# Substitutions in a minibinder against a Rachicladosporium EthD domain-containing protein

The site on this EthD domain-containing protein from Rachicladosporium posed a mixed chemical problem: a binder had to cover aromatic and aliphatic side chains while accommodating nearby charges and polar loop backbone. All structures and outcomes reported here were computed, and no affinity was measured.

Target sequence: MTNLELKDPKVSAPNSSSDGKIGQGLLKRRAGTSHEAFRQYYIEHHGPVALPWCFAMNVKYYAQIHKPLRWANDAVREKYSQTTDLEQWDAVAKMLFPINFDFAEWFASSSVGKRYFQDVILPDERRFLLSNAMEHLQGVDAGSVVGDRVVLIADGKAAVDFQQWEKLFDATE

Starting binder, 74 residues: DEITISFGPFKFDGENYSFIFITEEDEDGKKSILFFASVEVENDDDEKKLYEKLEEKVKELYPEFKVRIKPFKN

Predicted complex (target, then binder):
């Protein structure tokens, strides 16, 4: 996708008349990683790495929002600016999980999901993401942060090539 | 609206980690995941203290919500 400004999609739950909610988590880069290296790795490597896992959880929309980050409007800035300084954050991960998705139950019952997370997802996160719970645990309301958007899953379909990781996921037991 | 914070401790490469996910329930009882992460926790000597710190942080971030802590088994 070149030169596109995409808004979050309107999403209906599969079994529901209500719109779904897109979760948003703020991300910080690992110490020793430049802003440029973080952005490139997250878009070009970690994004595709995560796709098979996301599809296994039936994630229908996955986007990254990159710097420069800003609050969507004055009301949102007023709500969050006292607890959150966007200058300290490097990106936003936006994901649409199915309504009523039970991650704990899914992860406990999916040996493939568990193995791929342990062997692929988490090691990859350790290469570029800050991990400390007290410094990295931050969510915001859907639509609160705007910036440079990169879409990886739209309408339940991959927007980037992830064939290498799909093959690896399919081979994982 | 009600927010539930769920924690799932696990070990990776000799360090302590936790899944953290935050679920919002609407008036119709439908649940949406608002936040999901796997994060490293600083120590493993008191799980209760970890949950208390995380609860305080989440209450600070979501002051308008009723917050409930729900550990889950991994």
């Amino acid at each position: 996708m070149t030169n596109l400004e995409l808004k979050d999609p309107k999403v209906s739950a599969p079994n529901s008349s209500s719109d779904g909610k897109i979760g948003q988590g703020l991300l910080k880069r690992r110490a020793g990683t430049s802003h440029e290296a973080f952005r490139q790795y997250y878009i070009e490597h970690h994004g595709p790495v995560a796709l098979p896992w996301c599809f296994a959880m039936n994630v229908k929309y996955y986007a990254q929002i990159h710097k420069p980050l800003r609050w969507a409007n004055d009301a949102v800035r007023e709500k969050y600016s006292q607890t959150t300084d966007l200058e300290q954050w490097d990106a936003v991960a936006k994901m649409l999980f199915p309504i009523n998705f039970d991650f704990a139950e899914w992860f406990a019952s999916s040996s493939v999901g568990k193995r791929y997370f342990q062997d692929v997802i988490l090691p990859d996160e350790r290469r570029f993401l800050l991990s400390n719970a007290m410094e990295h645990l931050q969510g915001v309301d859907a639509g609160s942060v705007v910036g440079d958007r990169v879409v990886l899953i739209a309408d339940g379909k991959a927007a980037v090539d992830f064939q290498q990781w799909e093959k690896l996921f399919d081979a994982t037991e | 609206d009600e927010i539930t914070i769920s924690f799932g401790p696990f070990k990776f490469d000799g360090e302590n980690y936790s899944f953290i996910f935050i679920t919002e329930e609407d008036e119709d009882g439908k649940k949406s995941i608002l936040f999901f992460a796997s994060v490293e926790v600083e120590n493993d000597d008191d799980e209760k203290k970890l949950y208390e710190k995380l609860e305080e942080k989440v209450k600070e971030l979501y002051p308008e919500f009723k917050v409930r802590i729900k550990p889950f088994k991994n």

Each variant was made from the incumbent, the best design up to that point. Substituted residues belong to the binder, and their contact partners to the target.

## Phe10→Tyr + Leu34→Gln + Glu40→His

Phe10, in strand 1, packed against target Phe117 and Leu122. In strand 3, Leu34 formed a backbone hydrogen bond with Gln24, as Glu40 did with Ser131 and Ala133. Replacing all three was predicted to be severely damaging. No reliable binding pose emerged, so the cause could not be assigned.

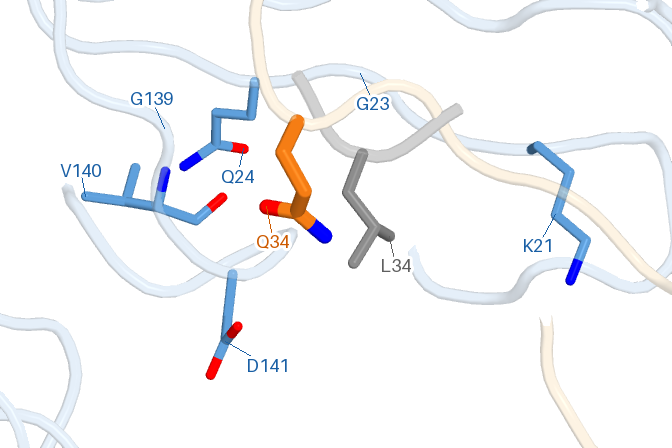
Leu34→Gln near target Lys21, Gln24 and Val140, with the old side chain gray, the new one orange and target residues blue. The close-ups each come from a single predicted structure, whose polar contacts are dashed; the description keeps to bonds found in a majority of the models.

## Phe19→Met + Lys57→Trp

Phe19, in strand 2, lay against target Phe103, Phe107 and Phe117, while Lys57, in the helix, only grazed Met134 and Leu137. The pair was predicted to be advantageous and became the incumbent. Methionine kept the aromatic contacts, and tryptophan rested on Gly139 and hydrogen-bonded to its backbone. A broad ring plausibly suited the exposed backbone at a glycine, although this variant did not separate the two substitutions.

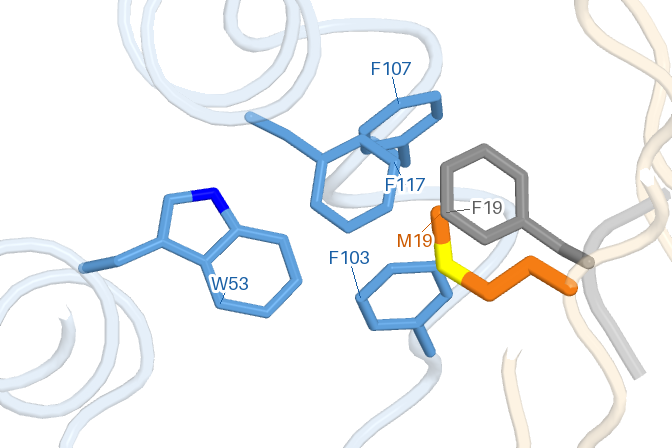
Phe19→Met among target Trp53, Phe103, Phe107 and Phe117.

## Glu24→Lys + Lys53→Leu

Glu24, in strand 2, formed a salt bridge with target Lys21, and helix residue Lys53 brushed Met134 and Leu137. The variant was predicted to be highly damaging. Leu53 packed against Met134, but Lys24 made no stable contact. Replacing an ion pair with like charges may have contributed.

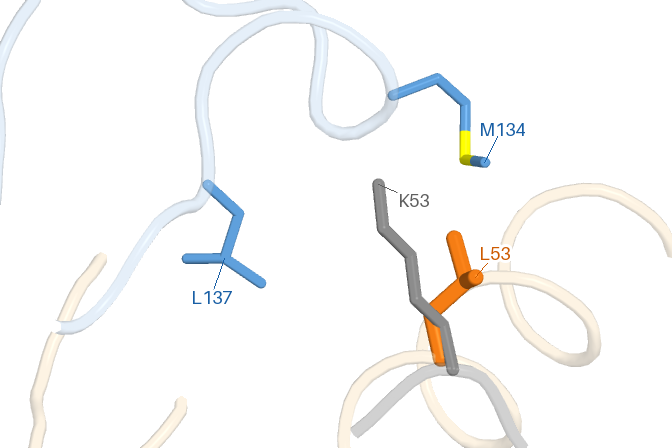
Lys53→Leu beside target Met134 and Leu137.

## Phe12→Tyr + Met19→Leu + Phe36→Glu

Phe12, in strand 1, touched target Leu122, Pro123 and Arg126, and Met19 met the three phenylalanines. Phe36, in strand 3, contacted Ala93, Met95 and Phe97. Severe damage was predicted, with no dependable pose. Placing a carboxylate on the nonpolar patch at position 36 was a likely cause, though not an isolated one.

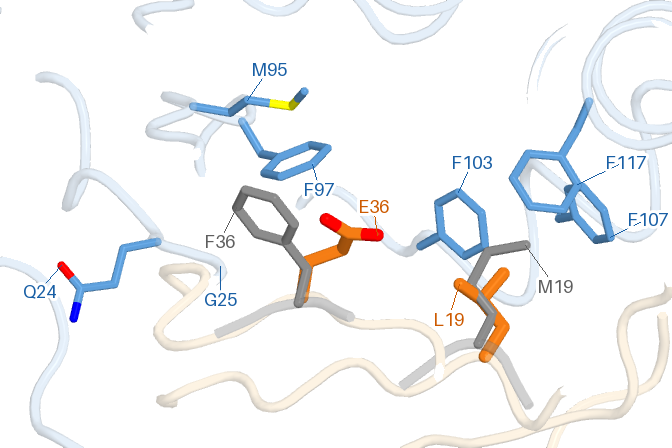
Phe36→Glu and Met19→Leu, laid onto the incumbent's pose, near target Met95, Phe97, Phe103 and Phe117.

## Phe10→Trp + Phe36→Met

Phe10 covered target Phe117 and Leu122, and Phe36 covered Ala93, Met95 and Phe97. These substitutions were predicted to be damaging. Trp10 retained only Phe117 and Met36 only Phe97, suggesting that shape mattered as well as hydrophobicity. A new salt bridge from binder Glu15 to target Arg126 did not compensate.

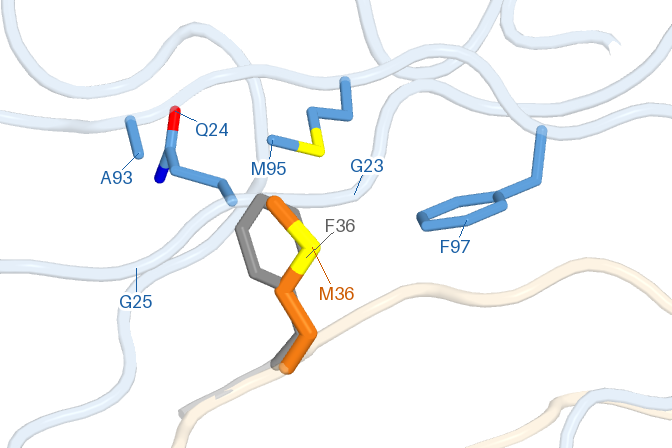
Phe36→Met near target Ala93, Met95 and Phe97.

## Met19→Ser + Glu24→Tyr + Phe36→Arg

Met19 and Phe36 occupied the target's aromatic patches, while Glu24 paired with Lys21. The combination was predicted to be strongly damaging and gave no credible complex. It probably sacrificed nonpolar packing and a salt bridge at once.

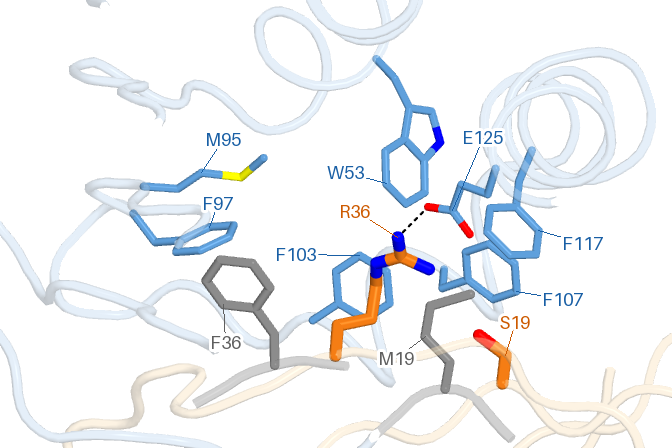
Phe36→Arg and Met19→Ser near target Trp53, Phe97, Phe107 and Phe117.

## Leu50→Ile

Leu50, in the helix, contacted target Leu137. Isoleucine was predicted to be tolerated, with essentially no change, and the incumbent stayed. Ile50 touched Ala133 instead, apparently exchanging one nonpolar contact for another.

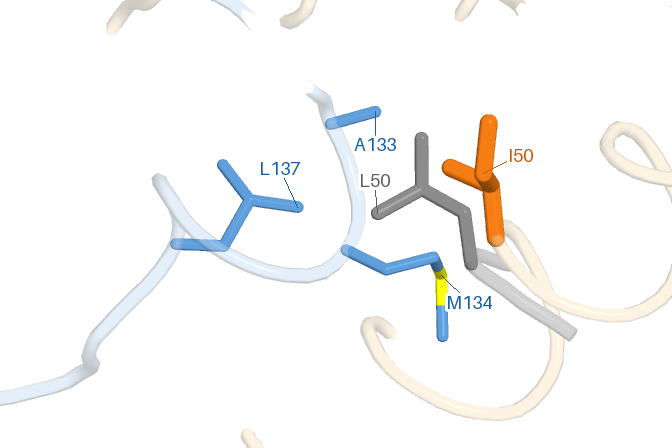
Leu50→Ile beside target Ala133, Met134 and Leu137.

## Gly8→Phe + Phe12→Tyr + Phe21→Tyr

Gly8, in strand 1, had no persistent partner. Phe12 touched target Leu122, Pro123 and Arg126, and Phe21, in strand 2, touched Phe103. The variant was predicted to be advantageous, and all three substitutions were carried forward. Tyr21 added a hydrogen bond to the Ala104 backbone, Tyr12 kept Leu122 and Pro123, and Phe8 still lacked a steady contact. Binder Phe36 also shifted toward target Trp53 and Phe103. The new bond may have helped, but no single substitution could be credited.

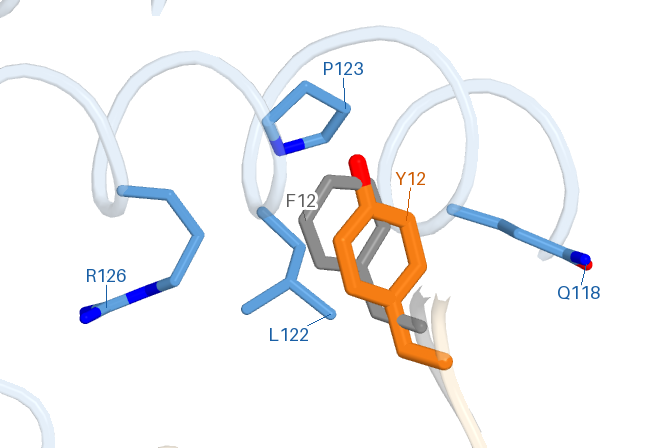
Phe12→Tyr near target Leu122, Pro123 and Arg126.

## Ile33→Leu

Ile33, in strand 3, rested on target Phe97. Leucine was predicted to be advantageous and was retained in a new incumbent. It reached both Phe97 and Phe103, so moving the side-chain branch outward probably improved the fit. Binder Phe8 and Phe10 also gained contact with target Phe107, although Tyr21 lost its hydrogen bond.

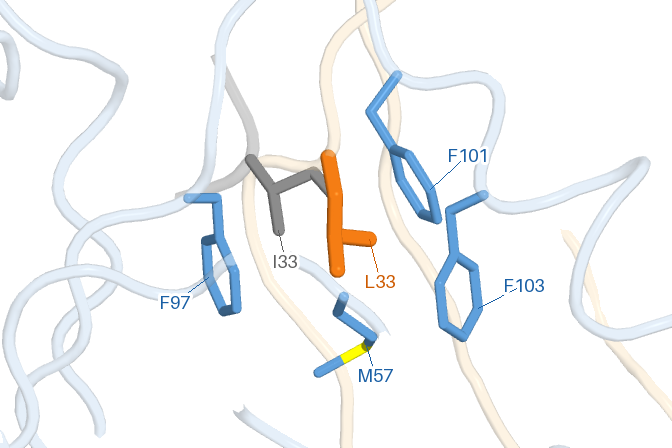
Ile33→Leu among target Met57, Phe97, Phe101 and Phe103.

## Phe10→Leu + Trp57→Lys

Phe10 now touched target Phe107, Phe117, Gln118 and Leu122, while Trp57 lay over Gln138 and Gly139. Together the substitutions were predicted to be damaging. Leu10 lost Phe107, and Lys57 only skimmed the loop. Either loss of packing could have been responsible.

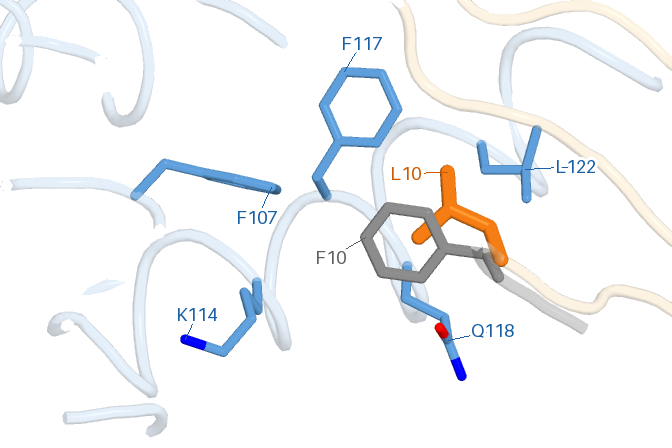
Phe10→Leu near target Phe107, Phe117, Gln118 and Leu122.

## Thr23→Glu + Ser38→Pro

Thr23, in strand 2, had no stable contact. Ser38, in strand 3, touched target Phe117 and hydrogen-bonded to Glu125. A damaging effect was predicted. Glu23 bonded to the Phe103 backbone but approached negatively charged Asp102, and Pro38 contacted Phe117 and Leu122 without bonding to Glu125. Both repulsion and the lost bond were possible causes.

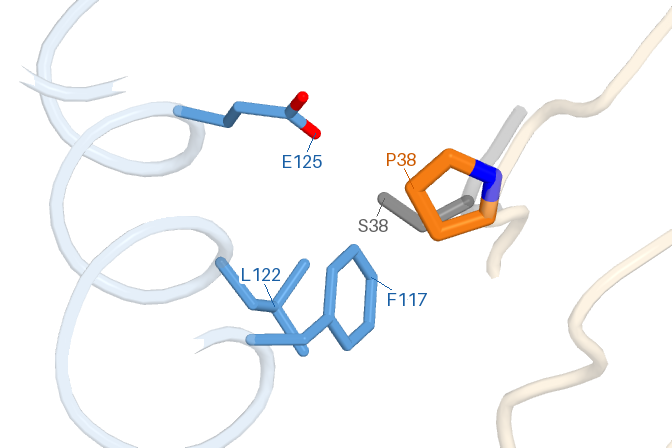
Ser38→Pro beside target Phe117, Leu122 and Glu125.

## Phe10→Leu

Phe10, which spanned target Phe107, Phe117, Gln118 and Leu122, was next replaced alone. The substitution was predicted to be tolerated but neutral, and was not adopted. Leucine kept every partner except Phe107, which pointed to Trp57→Lys as the liability in the earlier pair.

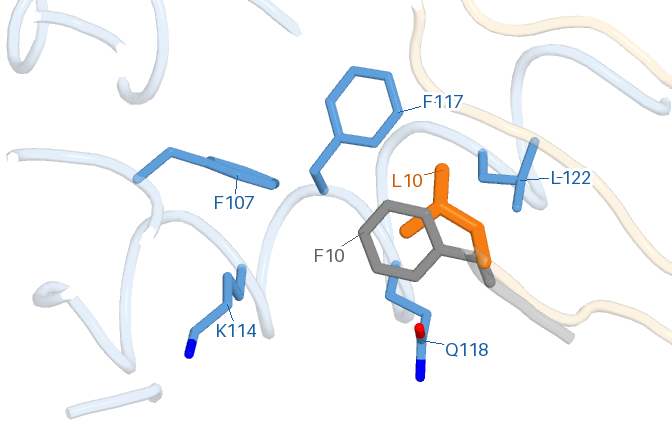
Phe10→Leu with target Phe107, Lys114, Phe117 and Leu122.

## Trp57→Lys

Trp57 covered target Gln138 and Gly139. Restoring lysine alone was predicted to be severely damaging. Lys57 touched and hydrogen-bonded to Gln138 but left Gly139, and binder Leu61 lost target Val140. A flexible chain apparently could not replace the ring's flat surface. The contacts did not explain why the penalty was smaller alongside Phe10→Leu.

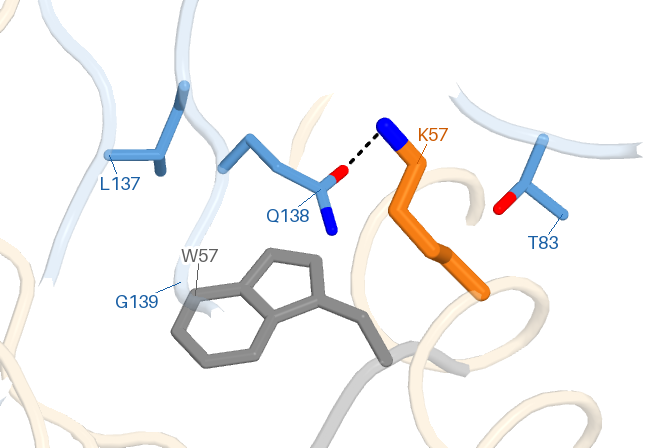
Trp57→Lys near target Leu137, Gln138 and Gly139.

## Thr23→Glu + Phe35→Met

Thr23 lacked a steady partner, whereas Phe35, in strand 3, bridged target Gln24, Gly25, Leu137 and Gly139. This variant was predicted to be damaging. Met35 made only marginal contact with Gly25 and Phe97, and Glu23 again bonded to target backbone close to Asp102. Loss of ring packing against the glycines was a plausible but unisolated cause.

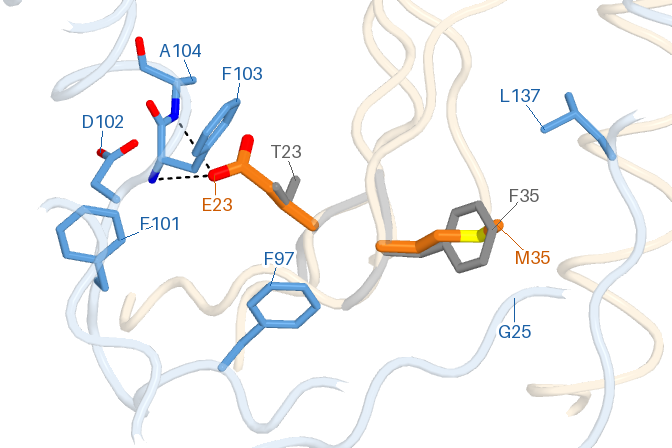
Phe35→Met and Thr23→Glu near target Gly25, Phe97, Asp102 and Leu137.

## Thr23→Glu + Trp57→Lys

The unengaged Thr23 was replaced together with Trp57, which lay on target Gln138 and Gly139. The predicted damage was large. Lys57 hydrogen-bonded to Leu137 and Gln138, and Glu23 to the Phe103 backbone beside Asp102. Since Trp57→Lys alone was also severely damaging, losing the ring could have accounted for the result.

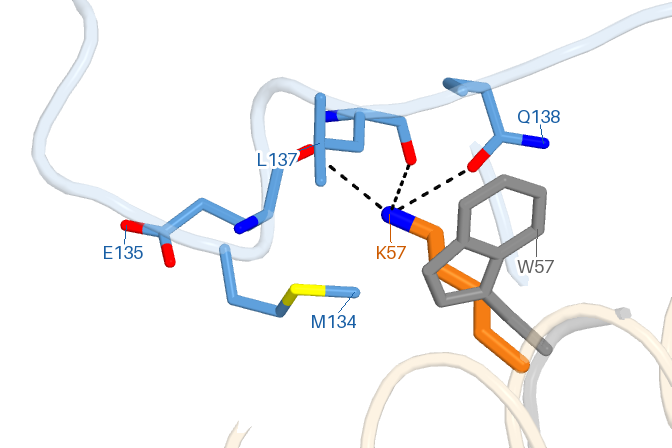
Trp57→Lys near target Met134, Leu137 and Gln138, with the old binder laid onto the new pose.

## Ser38→Pro

Ser38 packed against target Phe117 and hydrogen-bonded to Glu125. On its own, proline was predicted to be highly damaging. It gained Leu122 but lost the Glu125 bond, while binder Phe10, Tyr17 and Met19 each lost a contact. Proline lacks both a hydroxyl and a backbone NH, and may also have distorted the strand. Why the damage was milder with Thr23→Glu remained unclear.

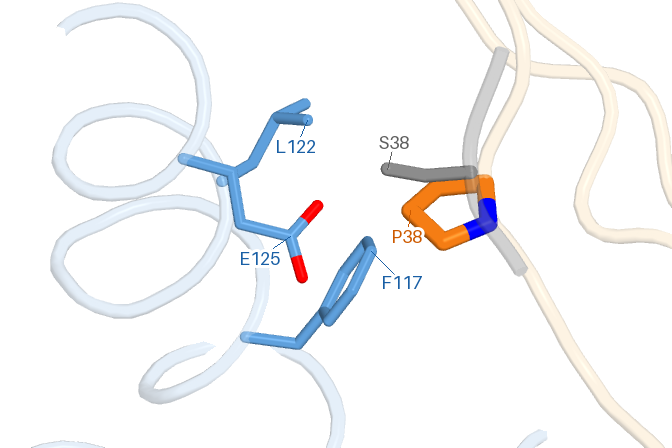
Ser38→Pro with target Phe117, Leu122 and Glu125.

## The resulting design and the target's preferences

The best design was the Ile33→Leu variant, which carried Gly8→Phe + Phe12→Tyr + Phe19→Met + Phe21→Tyr + Ile33→Leu + Lys57→Trp. This set was predicted to be highly advantageous relative to the start, and its interface was modelled with confidence.

Final sequence: DEITISFFPFKYDGENYSMIYITEEDEDGKKSLLFFASVEVENDDDEKKLYEKLEEWVKELYPEFKVRIKPFKN

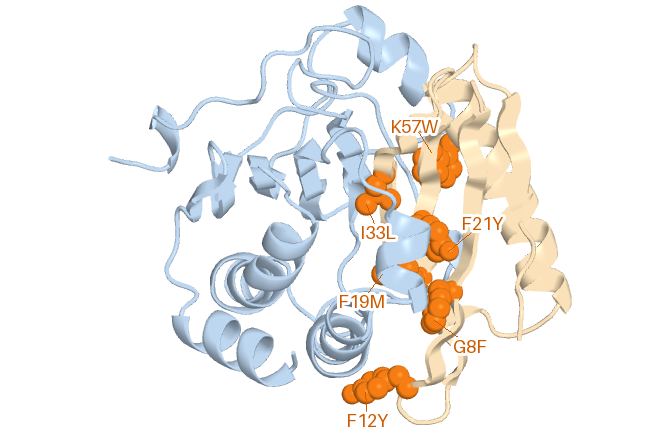
The final complex, with the target pale blue, the binder pale orange and side chains that differ from the start as orange spheres.

The predictions favored a hydrophobic sheet face against the target's aromatic residues. On the binder, this meant leucine rather than isoleucine at 33, and either phenylalanine or leucine at 10. Met19 and aromatic rings at 8, 12, 21, 35 and 36 completed that face, although those positions were changed only in combinations. In the helix, the predictions favored tryptophan at 57 over target Gln138 and Gly139, while position 50 accepted leucine or isoleucine.

The favored polar contacts joined binder Ser38 to target Glu125 and, on less direct evidence, binder Glu24 to target Lys21 and the backbone of binder Glu40 to target Ser131 and Ala133. The predictions argued most clearly against proline at 38 and lysine at 57, and more tentatively against a charge at 36, methionine at 35 or 36, and loss of the acid at 24.